The target is a pyridoxamine 5'-phosphate oxidase-related FMN-binding protein from Methanomethylovorans.

Target sequence: MVKMTQEIMDTISKQNPVPVATSSADGTPNVALVGFLKVMDPETIMISDNFFLKTEENLKHNPKVAFVVYDGYTRKCFQIKGSVKMITDGKLFDEMKQWVDSAKPNMPKKAAVVVHVEEVYDSMPGPHAGEKIF

Starting minibinder: SNLDNILMFILDYDPDKRKLAVALTIDNKGDEYEAEFHLDIEGKVLVASYIDYNGEAIEDEADIEDDLMEYIEDGVQMAHEALKQLVKNQ

Structure prediction before any mutation:
Amino acid sequence: MVKMTQEIMDTISKQNPVPVATSSADGTPNVALVGFLKVMDPETIMISDNFFLKTEENLKHNPKVAFVVYDGYTRKCFQIKGSVKMITDGKLFDEMKQWVDSAKPNMPKKAAVVVHVEEVYDSMPGPHAGEKIF
Amino acid sequence: SNLDNILMFILDYDPDKRKLAVALTIDNKGDEYEAEFHLDIEGKVLVASYIDYNGEAIEDEADIEDDLMEYIEDGVQMAHEALKQLVKNQ
Repeated sequence: MVKMTQEIMDTISKQNPVPVATSSADGTPNVALVGFLKVMDPETIMISDNFFLKTEENLKHNPKVAFVVYDGYTRKCFQIKGSVKMITDGKLFDEMKQWVDSAKPNMPKKAAVVVHVEEVYDSMPGPHAGEKIF
Repeated sequence: SNLDNILMFILDYDPDKRKLAVALTIDNKGDEYEAEFHLDIEGKVLVASYIDYNGEAIEDEADIEDDLMEYIEDGVQMAHEALKQLVKNQ
């Protein structure tokens, strides 16, 4: 299993919003802007589903995401791919609600979208471009 | 016009259900307000969140002052026109 380095986790944490890609069961891609995405631990990313539309439908039928993060100060860019579990009760859902409430009032908090990180790529142009880190 | 004070972001689009997820940032007399909502093809606002310049929720639309409500309505109309164009171009 993939364990993200601190550098990868820091790069993710600096990006807001994050463009997140999903696809339908037949492979039609969709990209949505996600305002609530954070690292939970080196293997896990939490997203709050507040206003998803096509993204929500895609995740129900094809629970996979990909996204890219870029930090212009460190000049680091990573692509992250993972599998999704959508959770609407229990401890992780409550943790998502608390996190979102502490950051912004009055969000719908429809589901905790828990991403298990499976692949990370170095996406910065240069001698390592496109290299799979894990 | 009021449109110069409104920044609209399309957050997500469902072409099958013809719905749009939208965020507005509104400058009203130097104060920044936020609105996030779903919009259907008839122009109806569905799920919505409004936040004032202090970052506090505006939980009741009746508490929104007339000037801010006018900006919100203009932003919703802008989003509705965008949705109609997206559907037309499918």

All structures and outcomes here are computed predictions, and none has been confirmed by experiment.

## Step 1: F37V

The binder's Phe37, in strand 3, only grazes target Phe51. With valine there, the design ranks far lower than the start, which remains the template for further mutations. No reliable complex is predicted, and so slight an original contact does not explain the loss.

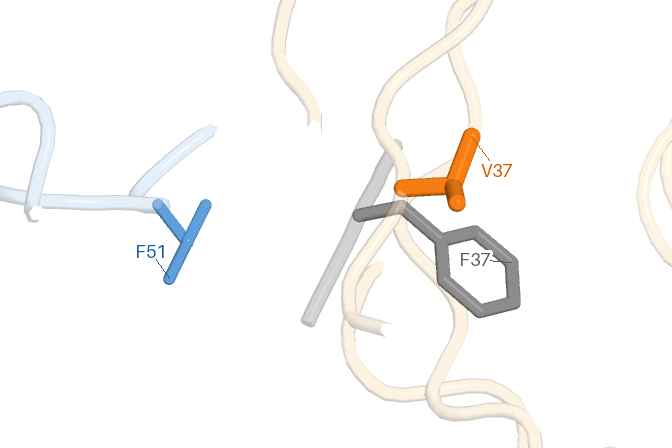
F37V near target Phe51, with the old side chain in gray, the new one in orange and the target residue in blue. Each close-up shows one of several predicted models, with close polar atoms joined by dashes; only those that persist from model to model count as bonds in the text.

## Step 2: E56I and E59K

Both glutamates sit in a binder loop, where Glu56 brushes target Pro105 and Glu59 has no lasting partner. The pair ranks higher and becomes the template. Ile56 and Lys59 are just as peripheral, although binder Asp14 now rests against target Leu53. The benefit may be indirect, perhaps from reduced negative charge, and cannot be assigned to either mutation.

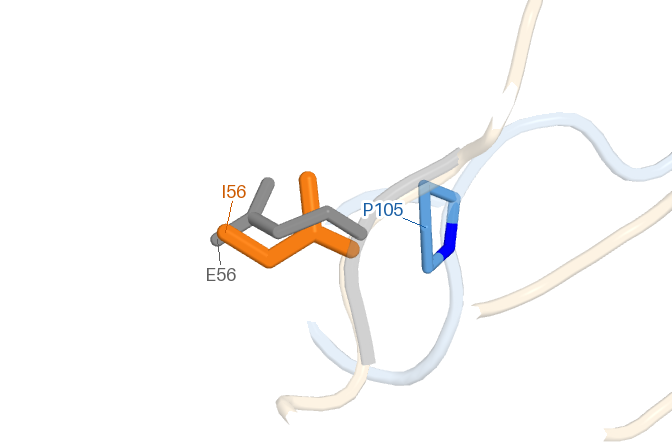
E56I beside target Pro105.

## Step 3: L11F and V47W

Binder Leu11, in strand 1, shares a backbone hydrogen bond with target Leu33, while the loop residue Val47 lies against target Phe51 and Pro108. Enlarging both is expected to hurt badly. The binder loses its defined placement, possibly because one or both aromatic rings crowd the interface.

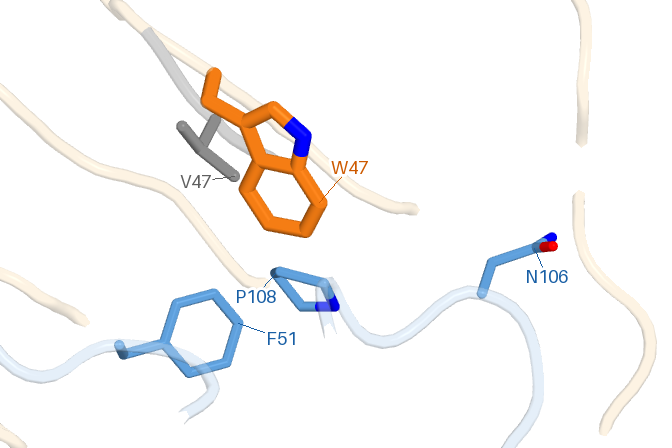
V47W with target Phe51, Asn106 and Pro108.

## Step 4: S49E

Ser49, in binder strand 5, hydrogen-bonds to the backbone of target Asn106. Glutamate ranks far lower, and no convincing complex emerges. A long, charged side chain probably fits poorly this close to the target's main chain, and it cannot donate a hydrogen bond as a hydroxyl can.

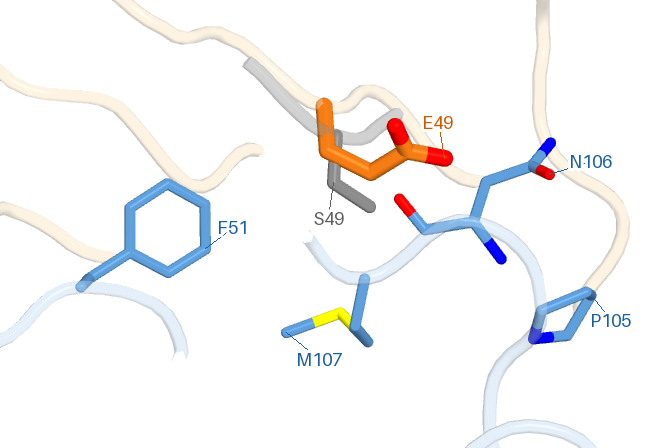
S49E among target Phe51, Pro105, Asn106 and Met107.

## Step 5: L20A

Leu20, in binder strand 2, makes only glancing contact with target Leu53. Trimming it leaves the ranking about level, and the template is retained. Binder Leu11 gains packing against target Leu33, while binder Lys19 and Ala21 lose theirs against Leu53. These shifts may offset each other.

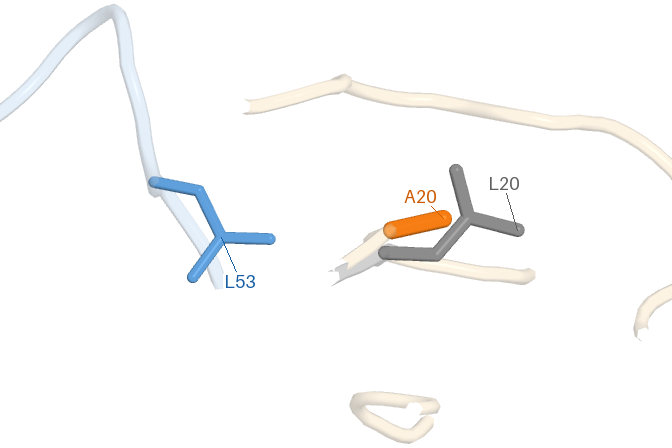
L20A next to target Leu53.

## Step 6: E36Y

Binder Glu36, in strand 3, leans on target Phe51 and forms a salt bridge with target Lys104. Tyrosine ranks far higher and is carried forward. It packs against Phe51, Lys104 and Met107 of the target and hydrogen-bonds to the lysine. The ring likely covers this largely nonpolar patch better than a carboxylate does, while preserving a polar link to Lys104.

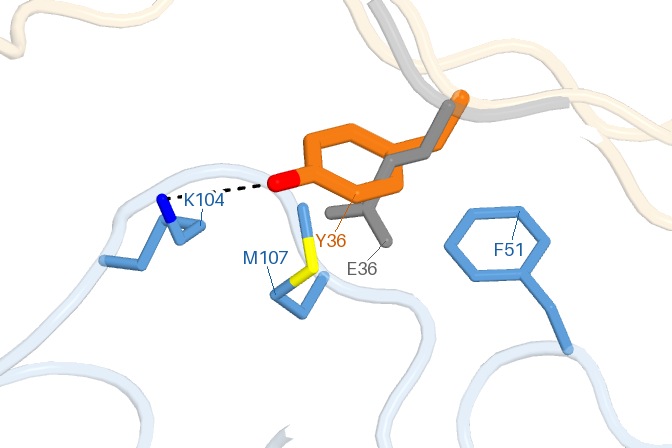
E36Y with target Phe51, Lys104 and Met107.

## Step 7: L11R and A57L

The binder's Leu11 pairs through its backbone with target Leu33, and its loop residue Ala57 sits against target Pro105 and Asn106. This variant falls far below the template, with no trustworthy docking. Arginine may bring charge into nonpolar surroundings, or leucine may overfill the space that alanine occupied.

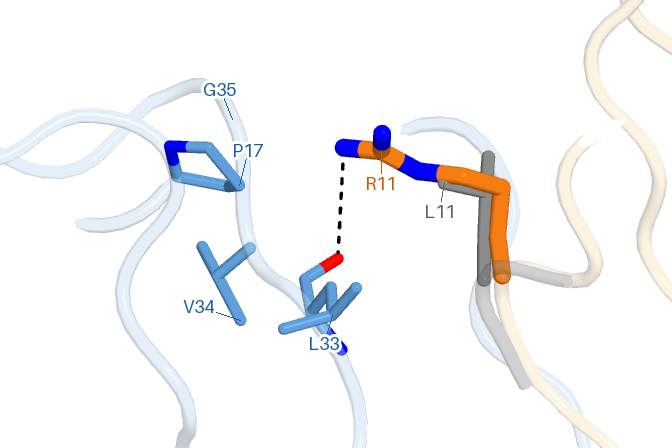
L11R near target Pro17, Leu33, Val34 and Gly35.

## Step 8: D14L and S49M

Asp14, in binder strand 1, contacts target Lys54, while binder Ser49 touches target Asn106 and bonds to its backbone. Together the mutations are expected to hurt severely. The complex becomes uncertain. Methionine, like glutamate earlier, puts a long side chain in place of the hydroxyl at 49, but losing an acid beside Lys54 could also contribute.

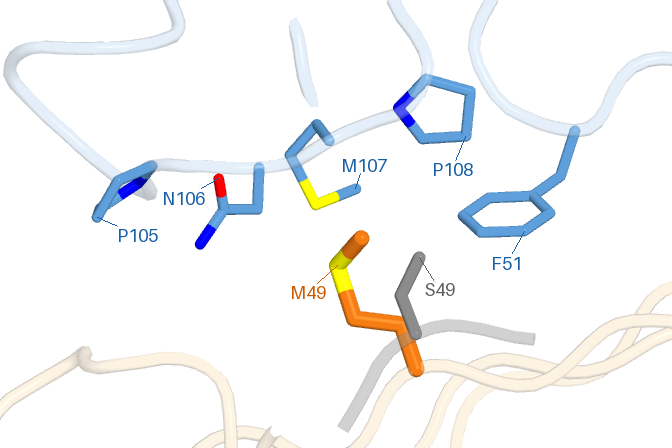
S49M with target Phe51 and Pro105 through Pro108.

## Step 9: F9M and I56E

Phe9, in binder strand 1, has no consistent target contact, and binder Ile56, which here reverts to glutamate, skims target Pro105. The combination ranks higher and takes over as the template. Met9 packs against target Leu33, whereas Glu56 stays marginal. Flexible methionine may reach a nonpolar surface that the rigid ring missed, though its effect is not separated from the reversion.

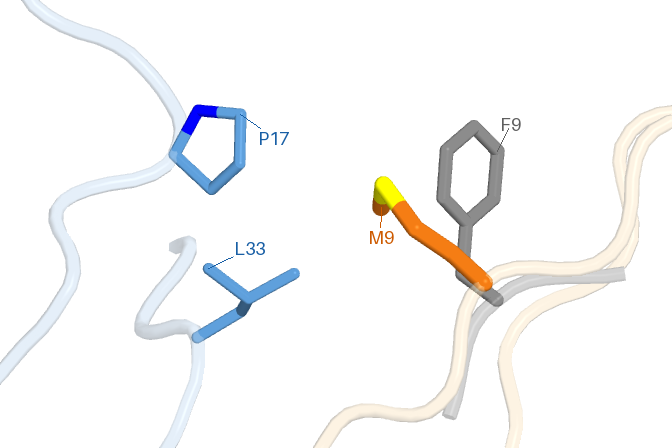
F9M beside target Pro17 and Leu33.

## Step 10: F37G and S49T

Binder Phe37 hardly meets target Phe51, and binder Ser49 bonds to the backbone of target Asn106. The ranking is essentially unchanged, so neither mutation is kept. Thr49 preserves the bond and the packing on Asn106, probably because it too is small and carries a hydroxyl. Binder Val47 and Ile51 lose their packing on target Phe51 and Pro105, respectively. With glycine tolerated at 37 here, loss of the ring alone is a poor explanation for the F37V result.

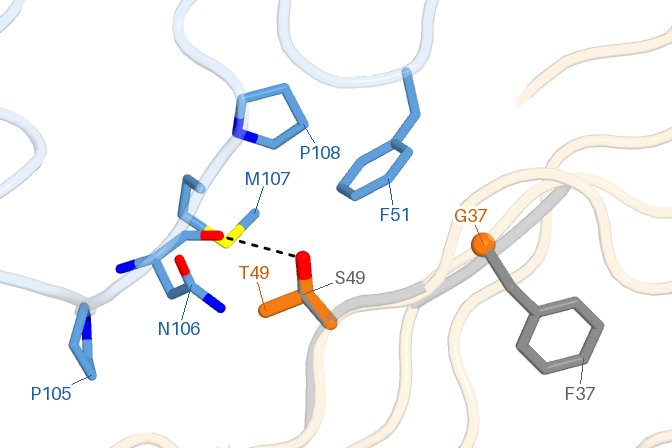
S49T and F37G with target Phe51 and Pro105 through Pro108.

## Step 11: E34W and I58R

Glu34, in binder strand 3, forms a salt bridge with target Lys104, and the binder's loop residue Ile58 just reaches target Asn106. The double mutant ranks far lower. Trp34 only brushes Lys104, and Arg58 adds no substantial contact. The lost charge pair is the likeliest cause, although the arginine may share the blame.

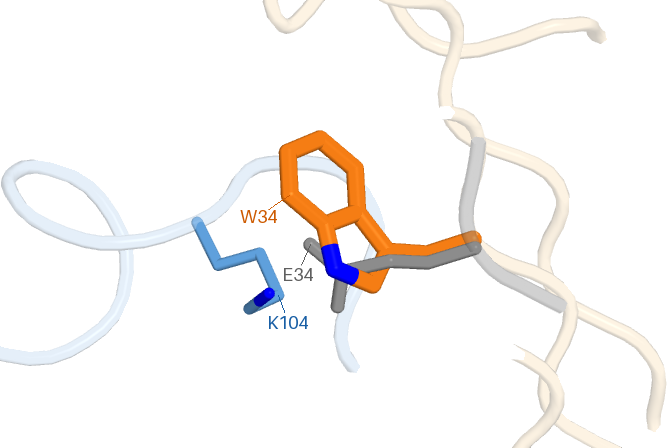
E34W next to target Lys104.

## Step 12: I10Y and H38F

Binder Ile10, in strand 1, lightly touches target Leu33. Binder His38, in strand 3, packs against target Phe51 and Leu53 and hydrogen-bonds to the Phe51 backbone. Replacing both drops the design far down the ranking, leaving no dependable pose. Phenylalanine offers a ring but cannot make that hydrogen bond, and the bulk of Tyr10 may matter too.

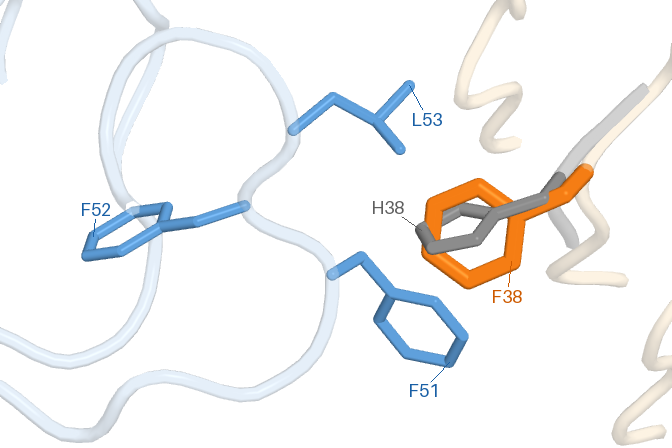
H38F laid onto the template's pose, with target Phe51, Phe52 and Leu53.

## Step 13: H38Y and Q85E

Binder His38, with its bond to the target Phe51 backbone, now changes alongside Gln85, a binder helix residue with no regular target contact. The result ranks far below the template. Tyr38 still packs against target Phe51 and Leu53, but bonds instead to the target's Phe52 backbone and Lys110. Binder Val47 loses its packing on Phe51, and Glu85 stays unengaged. Histidine's size and bonding geometry seem to matter more than having additional hydrogen bonds, though H38Y is not tested alone.

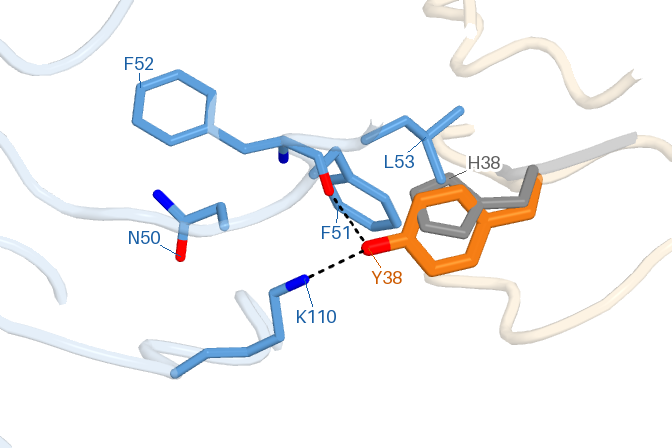
H38Y among target Asn50, Phe51, Phe52, Leu53 and Lys110.

## Step 14: K17R and Y36D

The binder's loop residue Lys17 has no stable target partner, whereas its Tyr36 engages target Phe51, Lys104 and Met107. These mutations are expected to hurt. Arg17 finds no partner either, Asp36 retains only Phe51, and binder Ser49 stops packing against target Asn106. Aspartate is probably too short to span the patch, even though its charge complements Lys104.

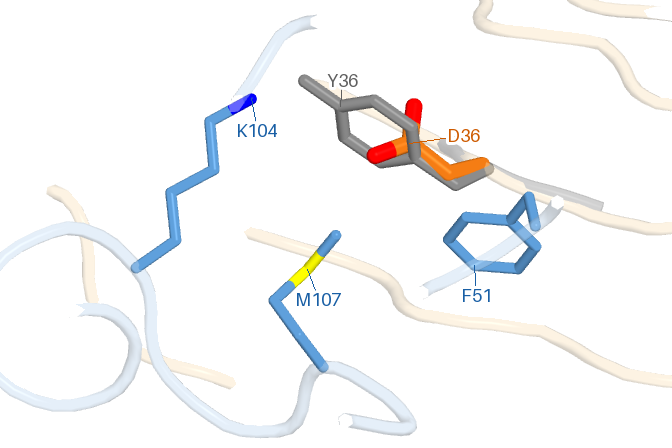
Y36D with target Phe51, Lys104 and Met107.

## Step 15: L20P and K59R

Binder Leu20 and Lys59 make only marginal contact, with target Leu53 and Asn106 respectively. The variant ranks far lower and cannot be placed with confidence. Since alanine is tolerated at 20 and arginine conserves the charge at 59, suspicion falls on proline, which lacks a backbone NH and could disrupt strand 2.

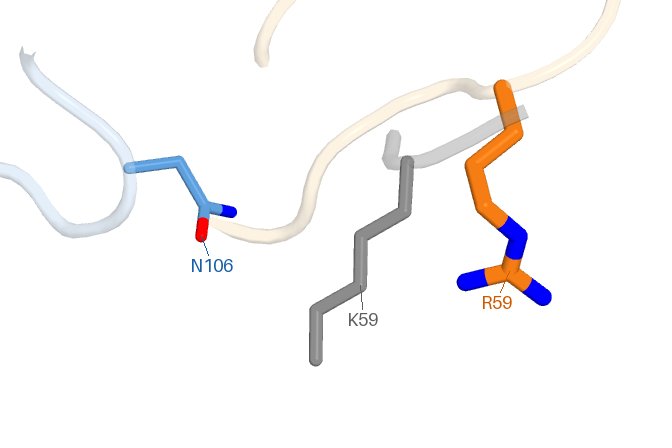
K59R near target Asn106.

## Step 16: D12Q and F37V

Asp12, in binder strand 1, hydrogen-bonds to the target's Asn30 and Thr55 and to the backbone of Leu53, Lys54 and Thr55, while resting on target Ala32 and Leu53. Binder Phe37 merely skirts target Phe51. The pair is expected to hurt greatly, and no clear binding mode remains. Longer, neutral glutamine plausibly breaks a network suited to a compact carboxylate, but F37V was very damaging alone, so the cost of D12Q is unknown.

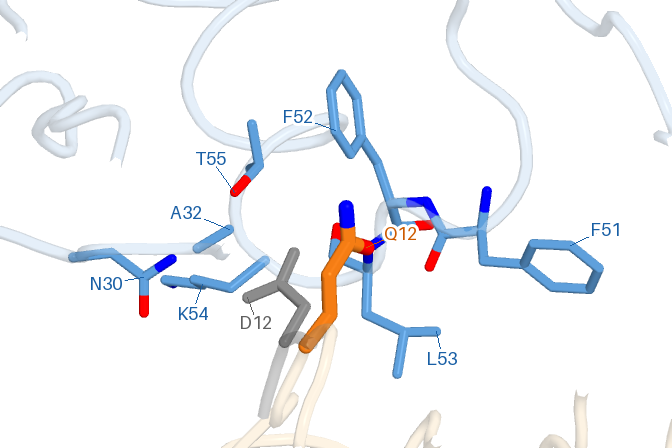
D12Q laid onto the template's pose, with target Asn30, Ala32 and Phe51 through Thr55.

## What the predictions favor

The best design is the template from step 9, which carries F9M, E36Y and E59K and ranks far higher than the start.

Final sequence: SNLDNILMMILDYDPDKRKLAVALTIDNKGDEYEAYFHLDIEGKVLVASYIDYNGEAIKDEADIEDDLMEYIEDGVQMAHEALKQLVKNQ

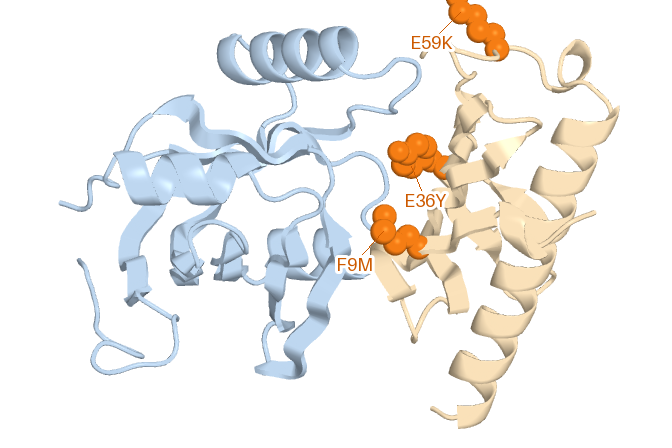
The final complex, with the target in pale blue, the binder in pale orange and side chains that differ from the start as orange spheres.

The predictions favor a binder that covers the target's nonpolar side chains while hydrogen-bonding to the backbone around them. In binder strand 1, Met9 and the Leu11 backbone meet target Leu33, and Asp12 supplies a short carboxylate to target Asn30 and the Leu53 to Thr55 segment. Binder Asp16 and Glu34 pair with target Lys54 and Lys104.

The clearest preference is for tyrosine at binder position 36, where it spans target Phe51, Lys104 and Met107. Nearby, the favored binder has histidine at 38, serine or threonine at 49 for the target Asn106 backbone, and compact nonpolar residues at 21, 47 and 57.

The predictions argue directly against glutamate at 49 and valine at 37. Paired mutations also advise, less decisively, against methionine at 49, larger residues at 11, 38, 47 or 57, aspartate at 36, proline in strand 2, and giving up the acids at 12 and 34.